# Side-chain substitutions in an antibody Fv modelled against an Amycolatopsis DUF3558 protein

Target, a DUF3558 domain-containing protein from Amycolatopsis (possibly one domain of it): MLAPKVSQPLTNTAPYVTDPCSALPISEIEKVGGKVKGTSIAESIVGKSCQWTFDGSTGNVSGGFYAGNKRGLNSLYLENQAGRLSTFQPHAPVEGYPAVVYSAGDEGAGSCALAVGVRDDLTYTVNTQLRTGNPALADPCKMAEQIAAAEITRLKAAS

Starting Fv: VH: QVQLKESGPGLVQPSQTLSLTCTVSGFYLTFTVINWVRQATGRGLEWMGGVDYFGDSYYNSALKSRLTITRDTSKSQVFLKMHSLQSEDTATYYCARENVRGFIAPEGMDAWGQGTTVTVSS VL: DIQMTQSPASLSASLGETVTIECRASEDVGVSLAWYQQKPGKSPQLLIYNADFLETGVPSRFSGSGSGTQYSLKINSLQSEDVASYFCQHYYGTPLTFGGGTKLELK

Predicted complex (target, then binder):
Amino acid sequence: MLAPKVSQPLTNTAPYVTDPCSALPISEIEKVGGKVKGTSIAESIVGKSCQWTFDGSTGNVSGGFYAGNKRGLNSLYLENQAGRLSTFQPHAPVEGYPAVVYSAGDEGAGSCALAVGVRDDLTYTVNTQLRTGNPALADPCKMAEQIAAAEITRLKAAS
Amino acid sequence: QVQLKESGPGLVQPSQTLSLTCTVSGFYLTFTVINWVRQATGRGLEWMGGVDYFGDSYYNSALKSRLTITRDTSKSQVFLKMHSLQSEDTATYYCARENVRGFIAPEGMDAWGQGTTVTVSS
Amino acid sequence: DIQMTQSPASLSASLGETVTIECRASEDVGVSLAWYQQKPGKSPQLLIYNADFLETGVPSRFSGSGSGTQYSLKINSLQSEDVASYFCQHYYGTPLTFGGGTKLELK
């Protein structure tokens, strides 16, 4: 295992794996990205995410638990070792949890993908796609960090 | 530059197996979803299936029994095999990328190949 | 499966006119809807994602609207390069499905 071990695994994630938009109130997203025009749940075989779409066509952000990925953060470390990521940057812990900023390539200036290892076999992953007019455009990874921190803080408080 | 390019035979016989390759550049297939879409002349677009960022494949149920989609991330290639070809399989075949950053959820197909025309003739 | 019904199937309009193309989903797809333009002999190109966000490089005369099950693509001040087929497509789960298309021609 190349990724750091998660010393304090979060265990109360199950409701938000199935209903990711309930993990954070819209007000937490609006604090960092401006007014939210709409939300949707997107679904795939690796998990569900909530997509928050910003008013004024200034972009979107998504957050979700990758329950289908049983390798957690280690999947990113393995792909980096194999030379298959365009960027790979270990990030300072988010609320005490190990994290990585990564990309596969061709992400625009408003893009950031941040994966936070909440268990050895689970990440909370935040992805931004910001455009001109978004207050977070200058530092999309700061937005991703703030959203991940808000989610983890809420889960810690509820445990 | 993001590019996708389909390659394979232009002419095949009925009952044969079609093999197509999608070669990508300007991004890595890691945490990327690639779909195959076909279009018969003067017709609409039909989603055939795709491969997700863990390499798991998913298919249109109408085609699933004769369709296999795989990838090789080290070669930057996605493959389509479809057996038991018939004349109604004559179409232009496209590969298309969803979202570069390996999102769980697609946000439309933001990059398309130029397409390859496959004619199934007797 | 979610069916996408697109209307009209074909449309003729003059330069400078405003045209609207409709797309209806058989189930609620929220904002998970895209519009594509396909010029003759070319591959499709993404115009709009998330129902009303313009893809980078798309002229502002294009706009999208709608949510739930009813969506529209609007082209203001029609230009000659807008002669194309237009397709809606949902991405709320699999299978992904497209509308039947709208062929836009000049009068």
């Amino acid at each position: 295992m190349l990724a750091p071990k998660v010393s304090q695994p979060l265990t109360n994630t199950a409701p938000y794996v199935t209903d990711p938009c309930s993990a954070l109130p819209i007000s937490e997203i609006e604090k960092v990205g401006g007014k939210v025009k709409g939300t949707s749940i997107a679904e795939s075989i690796v998990g569900k995410s909530c997509q928050w779409t910003f008013d004024g066509s200034t972009g979107n952000v998504s957050g979700g638990f990758y329950a289908g990925n049983k390798r957690g953060l280690n999947s990113l470390y393995l792909e980096n070792q194999a030379g298959r990521l365009s960027t790979f940057q270990p990030h300072a812990p988010v609320e005490g949890y190990p994290a990585v900023v990564y990309s596969a390539g061709d992400e625009g200036a408003g893009s950031c993908a941040l994966a936070v290892g909440v268990r050895d076999d689970l990440t909370y992953t935040v992805n931004t796609q910001l455009r001109t007019g978004n207050p977070a455009l200058a530092d999309p990874c700061k937005m991703a960090e703030q959203i991940a921190a808000a989610e983890i803080t809420r889960l810690k408080a509820a445990s | 530059q993001v590019q996708l390019k389909e390659s394979g035979p232009g002419l095949v016989q009925p009952s044969q197996t079609l093999s197509l390759t999608c070669t990508v550049s300007g991004f890595y297939l890691t945490f990327t979803v690639i779909n195959w879409v076909r279009q018969a002349t003067g017709r609409g677009l039909e989603w055939m299936g795709g491969v997700d960022y863990f390499g798991d494949s998913y298919y249109n149920s109408a085609l699933k029994s004769r369709l296999t989609i795989t990838r090789d991330t080290s070669k930057s290639q996605v493959f389509l095999k479809m057996h038991s070809l018939q004349s109604e399989d004559t179409a232009t075949y496209y590969c298309a990328r969803e979202n570069v950053r390996g999102f769980i959820a697609p946000e439309g197909m933001d990059a398309w190949g130029q397409g390859t025309t496959v004619t199934v003739s007797s | 499966d979610i069916q996408m019904t697109q209307s009209p199937a074909s449309l003729s309009a003059s330069l400078g006119e405003t045209v609207t193309i409709e797309c209806r989903a058989s189930e609620d797809v929220g904002v998970s809807l895209a519009w594509y333009q396909q010029k003759p002999g070319k591959s499709p190109q993404l115009l709009i994602y998330n129902a009303d966000f313009l893809e980078t490089g798309v002229p502002s005369r294009f706009s999208g609207s709608g949510s739930g099950t009813q969506y529209s693509l609007k082209i203001n001040s029609l230009q000659s390069e807008d002669v194309a087929s237009y397709f809606c497509q949902h991405y709320y789960g699999t299978p992904l499905t497209f509308g039947g298309g709208t062929k836009l021609e000049l009068k």

The site spans a β-sheet face, the loops bearing Ile45, Val46, Tyr66 and Leu85, and the helical residues Leu76 and Glu79. Initially, CDR-H1 lies against Leu76, Glu79 and Leu85, CDR-H2 meets Ile45 and Val46, CDR-H3 reaches across the sheet, and CDR-L2 forms salt bridges with Lys37 and Arg131.

Binder residues are labelled VH or VL and numbered sequentially along each chain; unlabelled residues are the target's. All structures and effects on binding are computed, not measured.

## VH Asn99 to Arg

VH Asn99, in CDR-H3, only grazes Gln129. According to the model, arginine here probably raises affinity. It finds no stable partner, but the Fv shifts, gaining contacts with Ser44, Ile45 and Gly68 while losing some in CDR-H1. The benefit may therefore be indirect. The substitution is kept.

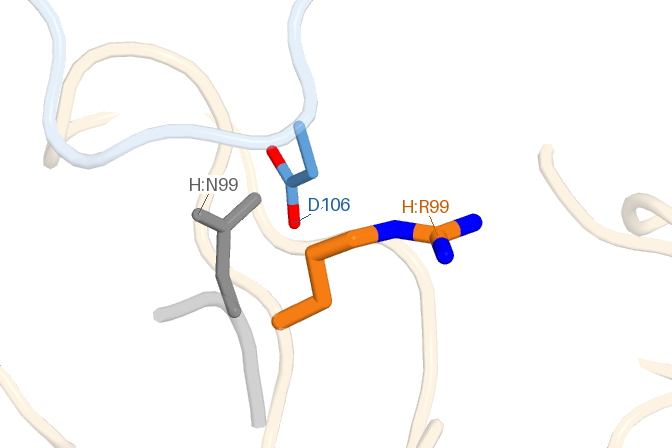
VH Asn99 to Arg near Asp106, with the old binder laid onto the new pose, the old side chain gray, the new orange and target residues blue. Each close-up shows one of several predicted models, with close polar atoms joined by dashes; the discussion ignores those that don't recur across predictions.

## VH Tyr58 to Ile and VH Phe103 to Asn

VH Tyr58, in CDR-H2, rests on Ile45 and hydrogen-bonds to its backbone. VH Phe103, in CDR-H3, contacts Tyr66, Leu76 and Leu85, and its backbone bonds to Tyr66. This variant's predicted affinity seems lower than that of the best design so far. The complex cannot be modelled reliably, so the cause is unclear, and both substitutions are dropped.

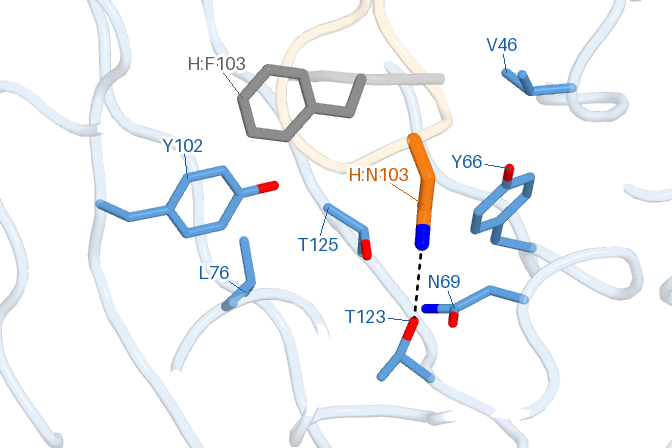
VH Phe103 to Asn, with Val46, Tyr66, Leu76 and Tyr102.

## VH Asp52 to Ser and VH Phe103 to Gly

VH Asp52, in CDR-H2, lies against Ile45, and VH Phe103 against Tyr66, Leu76 and Leu85. The predicted effect of these changes is a tighter hold. Serine keeps the Ile45 contact, while glycine merely brushes Val46 and Tyr66. Removing a charge beside a hydrophobic residue may help, as may freeing CDR-H3 to bend, but the contributions cannot be separated. Both are carried forward.

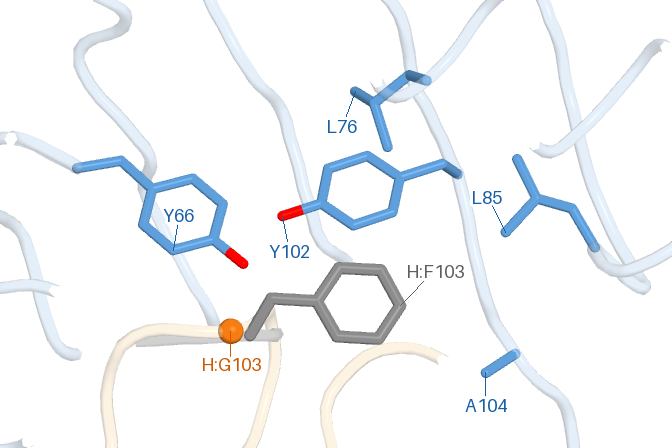
VH Phe103 to Gly, with Tyr66, Leu76, Leu85 and Tyr102.

## VH Phe54 to Leu and VH Tyr58 to His

In CDR-H2, VH Phe54 touches Val46, Tyr66, Gly68 and Asn69, and VH Tyr58 touches Ile45. Following these substitutions, the Fv is expected to bind more tightly. Leucine retains Val46 and Asn69, and histidine retains Ile45. Smaller side chains may fit these loops more easily, although no new contact explains the gain. Both are kept.

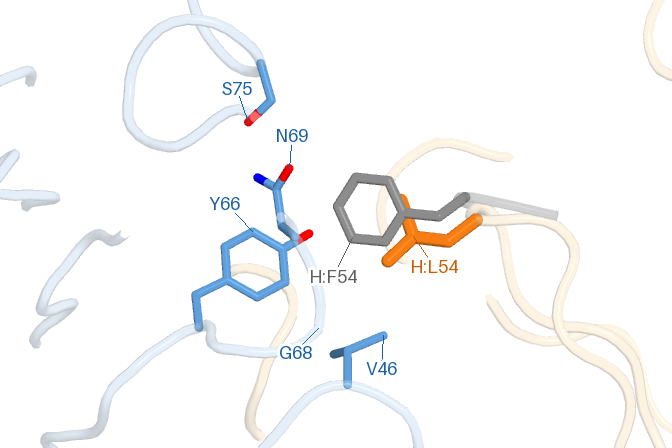
VH Phe54 to Leu, with Val46, Tyr66, Gly68 and Asn69.

## VH Gly102 to Thr and VL Gly93 to Asp

Both glycines bind through their backbones: VH Gly102, in CDR-H3, to Tyr102, and VL Gly93, in CDR-L3, to the backbone of Glu43. Computed affinity shows a large decline from the best design so far, and no dependable structure emerges. Threonine could restrict the loop, and aspartate could repel Glu43. Neither is retained.

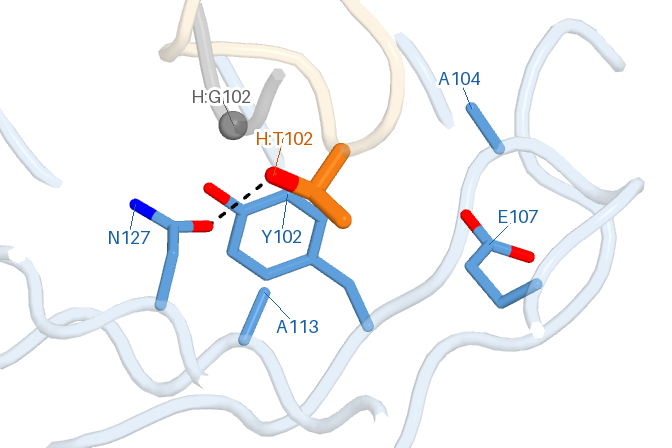
VH Gly102 to Thr, with Tyr102, Ala104, Ala113 and Asn127.

## VH Gly103 to Ile and VH Glu107 to Gln

Within CDR-H3, VH Gly103 lightly touches Val46 and Tyr66, and VH Glu107 lightly touches Gln129. The model indicates that this pair probably lowers affinity sharply. Yet isoleucine meets Tyr66, glutamine hydrogen-bonds to Gln129, and VH Ile104 gains Val46. These contacts do not explain the loss, which might reflect strain from a β-branched residue in the loop. The pair is discarded.

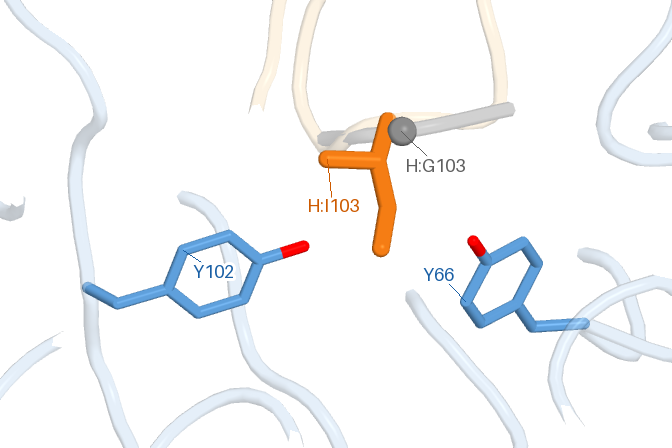
VH Gly103 to Ile, with Tyr66 and Tyr102.

## VH Phe31 to Met and VL Gly93 to Lys

VH Phe31, in CDR-H1, sits among Leu76, Leu85, Tyr102 and Ala104, while VL Gly93 bonds to the Glu43 backbone. The variant's modelled affinity appears lower than that of the best design so far. Methionine reaches only Glu79 and Leu85. Lysine lies against Glu43, whose backbone bond passes to VL Tyr92. Poorer filling of the hydrophobic patch is a plausible cause, though it is not isolated. Both are dropped.

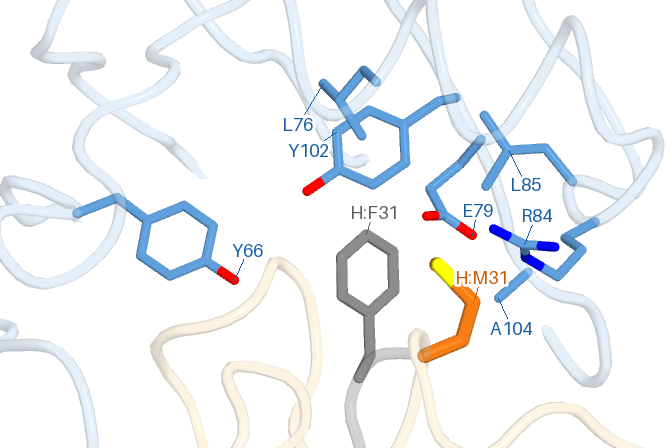
VH Phe31 to Met, with Leu76, Glu79, Leu85, Tyr102 and Ala104.

## VH Thr30 to Glu and VH Gly102 to Pro

VH Thr30, in CDR-H1, hydrogen-bonds to Glu79, and the VH Gly102 backbone to Tyr102. With these changes, the predicted hold is much looser. Both bonds disappear, the Fv moves, and VH Phe31 leaves Leu85 and Tyr102. Glutamate may be repelled by Glu79, while proline stiffens the loop and has no backbone NH to donate. Neither is kept.

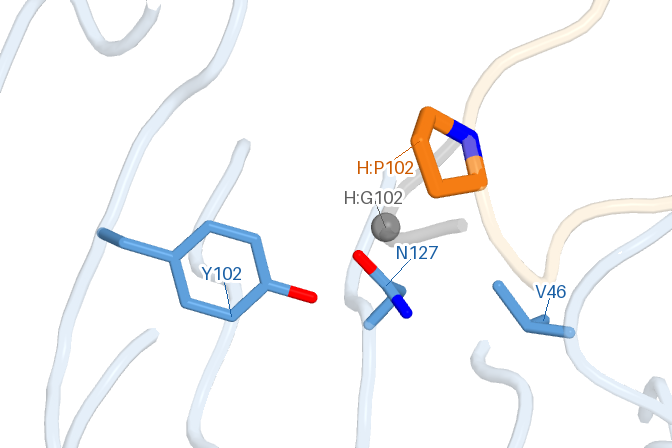
VH Gly102 to Pro, with Val46, Tyr102 and Asn127.

## VH Phe31 to Val and VL Ser32 to Asn

VH Phe31 occupies the patch around Leu85 and Tyr102, whereas VL Ser32, in CDR-L1, scarcely reaches Ala42. After these substitutions, the Fv is expected to bind far less tightly. Valine touches Glu79 and Arg84 instead of the patch. New hydrogen bonds, from VL Asn32 to Gln51 and VH Thr30 to Arg84, apparently cannot compensate. As with methionine, losing the aromatic ring is a likely contributor. The variant is set aside.

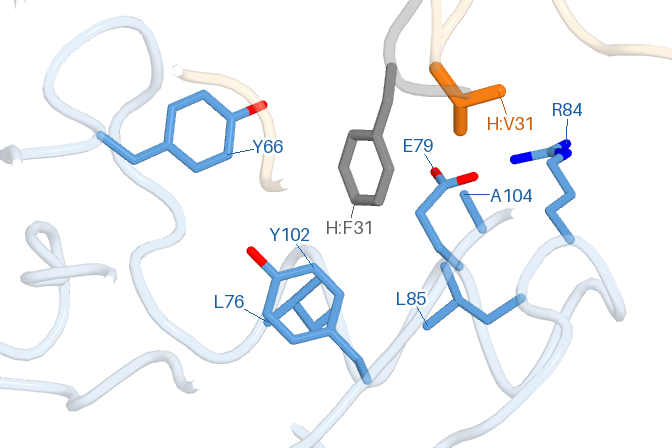
VH Phe31 to Val, with Leu76, Glu79, Arg84, Leu85 and Tyr102.

## VH Gly102 to Thr and VH Pro106 to Ser

In CDR-H3, the VH Gly102 backbone bonds to Tyr102, and VH Pro106 rests on Ser44. The predicted affinity falls steeply from the best design so far, without a trustworthy binding orientation. Every variant replacing VH Gly102 has fared much worse, suggesting that a side chain fits poorly here, although each carries a second substitution. Both changes are dropped.

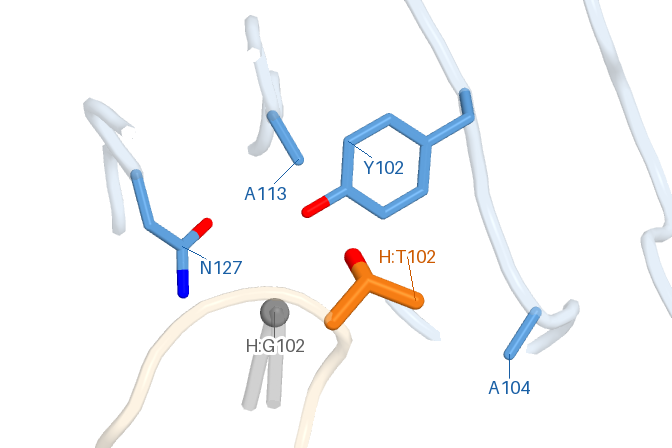
VH Gly102 to Thr, with Tyr102, Ala104, Ala113 and Asn127.

## VH Gly103 to Tyr

VH Gly103 makes only glancing contact with Val46 and Tyr66. Per the model, tyrosine here probably reduces affinity greatly. Its ring meets Tyr66, Leu76 and Tyr102, but VH Phe31 loses Tyr102 and VH Leu54 loses Val46. Bulk here seems to compete with neighbouring side chains, consistent with the earlier gain when phenylalanine gave way to glycine. Glycine stays.

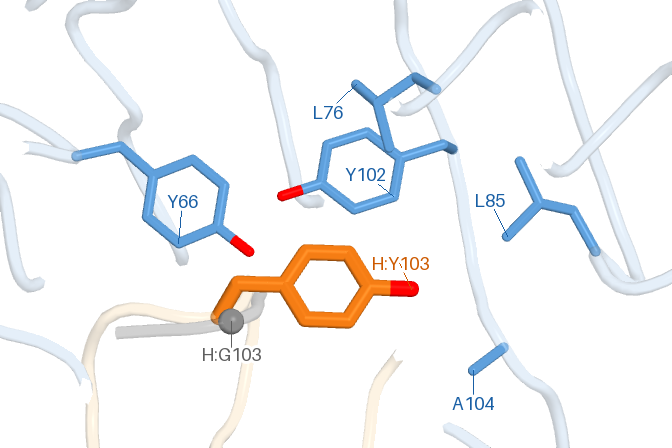
VH Gly103 to Tyr, with Tyr66, Leu76, Leu85 and Tyr102.

## VL Thr94 to Lys

VL Thr94, in CDR-L3, has no persistent target contact. The lysine variant's computed affinity seems about the same as that of the best design so far. Lysine also finds no partner, which may explain the tolerance. VH Ile104 gains Gly63, while VH Phe31 loses Leu85 and VL Gly93 its bond to Glu43. The variant is not adopted.

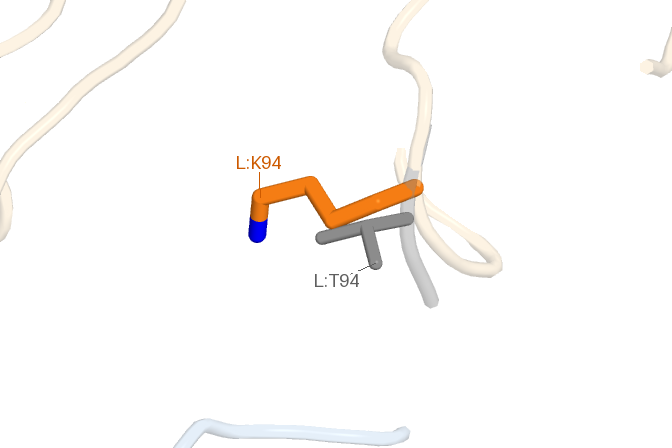
VL Thr94 to Lys, with no target residue close enough to be drawn.

## VH Ala105 to Ser and VH Glu107 to Thr

In CDR-H3, VH Ala105 just reaches Ser49 and Ser62, and VH Glu107 just reaches Gln129. These changes give a much tighter predicted hold. Serine hydrogen-bonds to Ser62 and Asn127, and VH Ile104 gains Ser62, Gly63 and Asn127, while threonine makes no lasting contact. A small hydroxyl plausibly anchors the loop on this polar sheet, though removing the glutamate may also contribute. Both are carried forward.

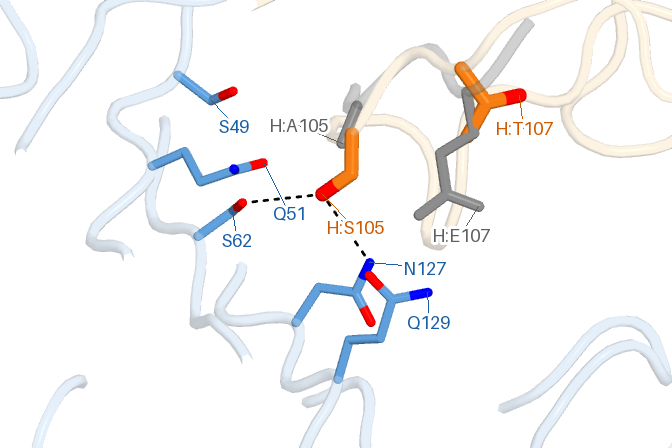
VH Ala105 to Ser and VH Glu107 to Thr, with Ser49, Gln51, Ser62, Asn127 and Gln129.

## VH Tyr53 to Pro and VL Leu96 to Trp

VH Tyr53, in CDR-H2, hydrogen-bonds to Tyr66; VL Leu96, in CDR-L3, has no regular target partner. Following these substitutions, the Fv is predicted to bind much more weakly. Proline touches Val46 but loses the Tyr66 bond. Tryptophan stays clear of the target, and the VL contacts from Val31 to Ser40 and from Tyr49 to Gln129 lose their hydrogen bonds. The missing tyrosine may matter, or the bulky tryptophan may disturb VH–VL pairing. Neither is retained.

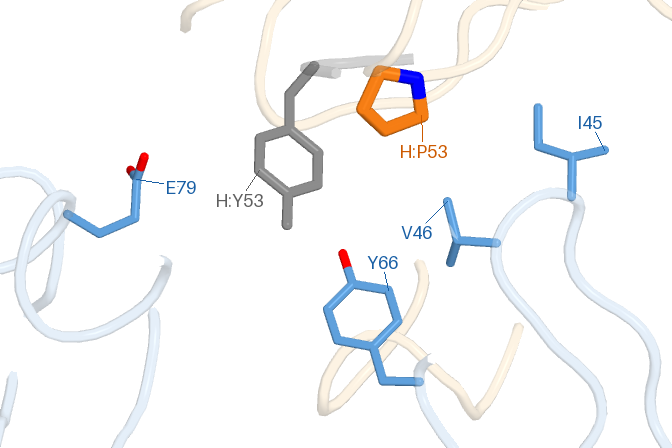
VH Tyr53 to Pro, with Ile45, Val46, Tyr66 and Glu79.

## VL Phe53 to Lys

VL Phe53, in CDR-L2, lies against Gln129 and Arg131. With lysine, modelled affinity drops far below that of the best design so far. The new positive charge sits close to Arg131, the Fv shifts, and VH Arg101 loses Gln129 while VL Val31 loses Ser40. Repulsion probably replaces a favorable contact between ring and arginine. Phenylalanine stays.

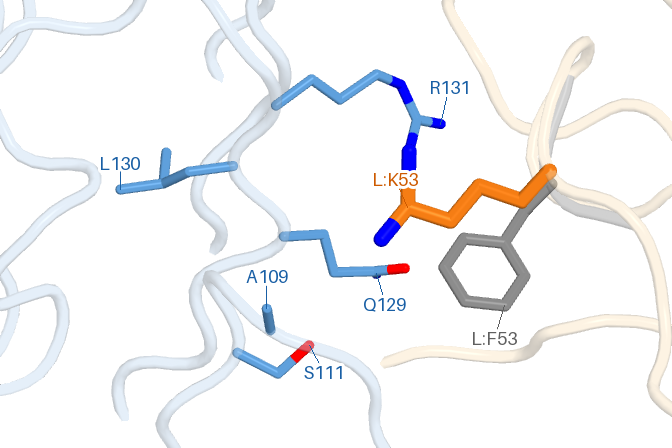
VL Phe53 to Lys, with Gln129, Leu130 and Arg131, the old binder laid onto the new pose.

## VL Thr94 to Lys and VL Pro95 to Val

Neither of these CDR-L3 residues contacts the target consistently. The model suggests that the pair probably raises affinity. Lysine skims Ser44 and Ile45, valine has no stable partner, and VH Arg101 gains a hydrogen bond to Ser111. Lysine alone was neutral in an earlier design, so replacing proline may help reshape the loop, but the contacts leave this uncertain. Both are kept.

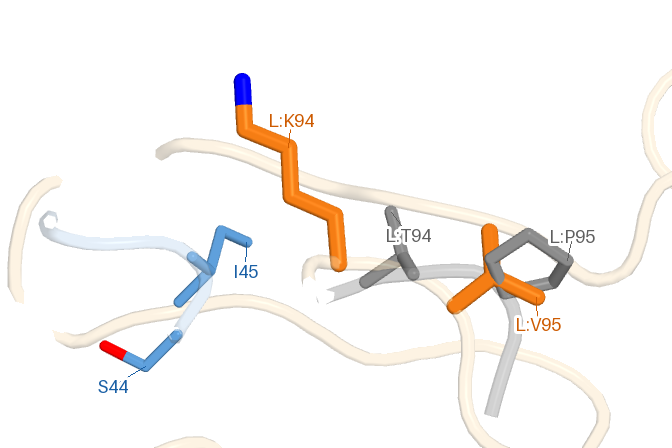
VL Thr94 to Lys and VL Pro95 to Val, with Ser44 and Ile45.

## The resulting design

This last variant is the best overall, with a confidently modelled interface and far better predicted binding than the starting Fv. It carries VH Ser52, Leu54, His58, Arg99, Gly103, Ser105 and Thr107, together with VL Lys94 and Val95.

Final Fv: VH: QVQLKESGPGLVQPSQTLSLTCTVSGFYLTFTVINWVRQATGRGLEWMGGVSYLGDSHYNSALKSRLTITRDTSKSQVFLKMHSLQSEDTATYYCARERVRGGISPTGMDAWGQGTTVTVSS VL: DIQMTQSPASLSASLGETVTIECRASEDVGVSLAWYQQKPGKSPQLLIYNADFLETGVPSRFSGSGSGTQYSLKINSLQSEDVASYFCQHYYGKVLTFGGGTKLELK

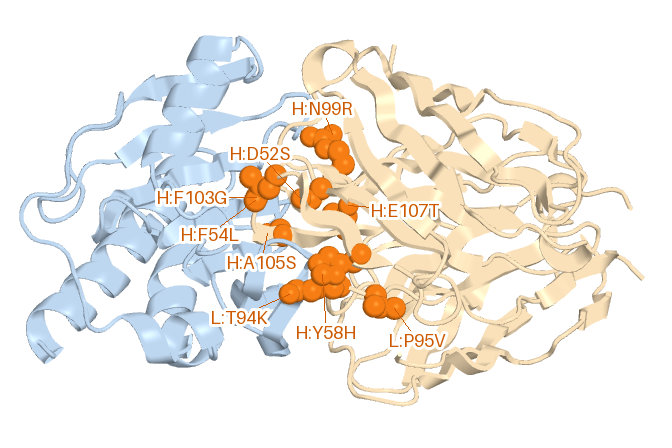
The whole final complex, with the target pale blue, the binder pale orange and side chains that differ from the start as orange spheres.

## What the target asks of a binder

The predictions favor a CDR-H3 that lies close against the sheet: glycines at VH 102 and 103, VH Ile104 spread across the strands, and a small hydroxyl at VH 105 for Ser62 and Asn127. In the final model, VH Arg99 forms a salt bridge with the target's Glu107, and VH Arg101 bonds to Ser111.

Around this core, they favor aromatic rings at VH 31, for Leu85 and Tyr102, and at VL 53, for Gln129 and Arg131. VH Thr30 and VH Tyr53 supply hydrogen bonds to Glu79 and Tyr66, while modest, largely uncharged side chains at VH 52, 54 and 58 suit Ile45 and Val46.

The clearest things to avoid, each tested alone, are a large ring at VH 103 and a positive charge beside Arg131. Paired substitutions also argue against replacing VH Gly102 or VH Phe31, and against acids facing Glu79 or Glu43. Added contacts do not by themselves improve predicted binding, particularly when they displace existing ones.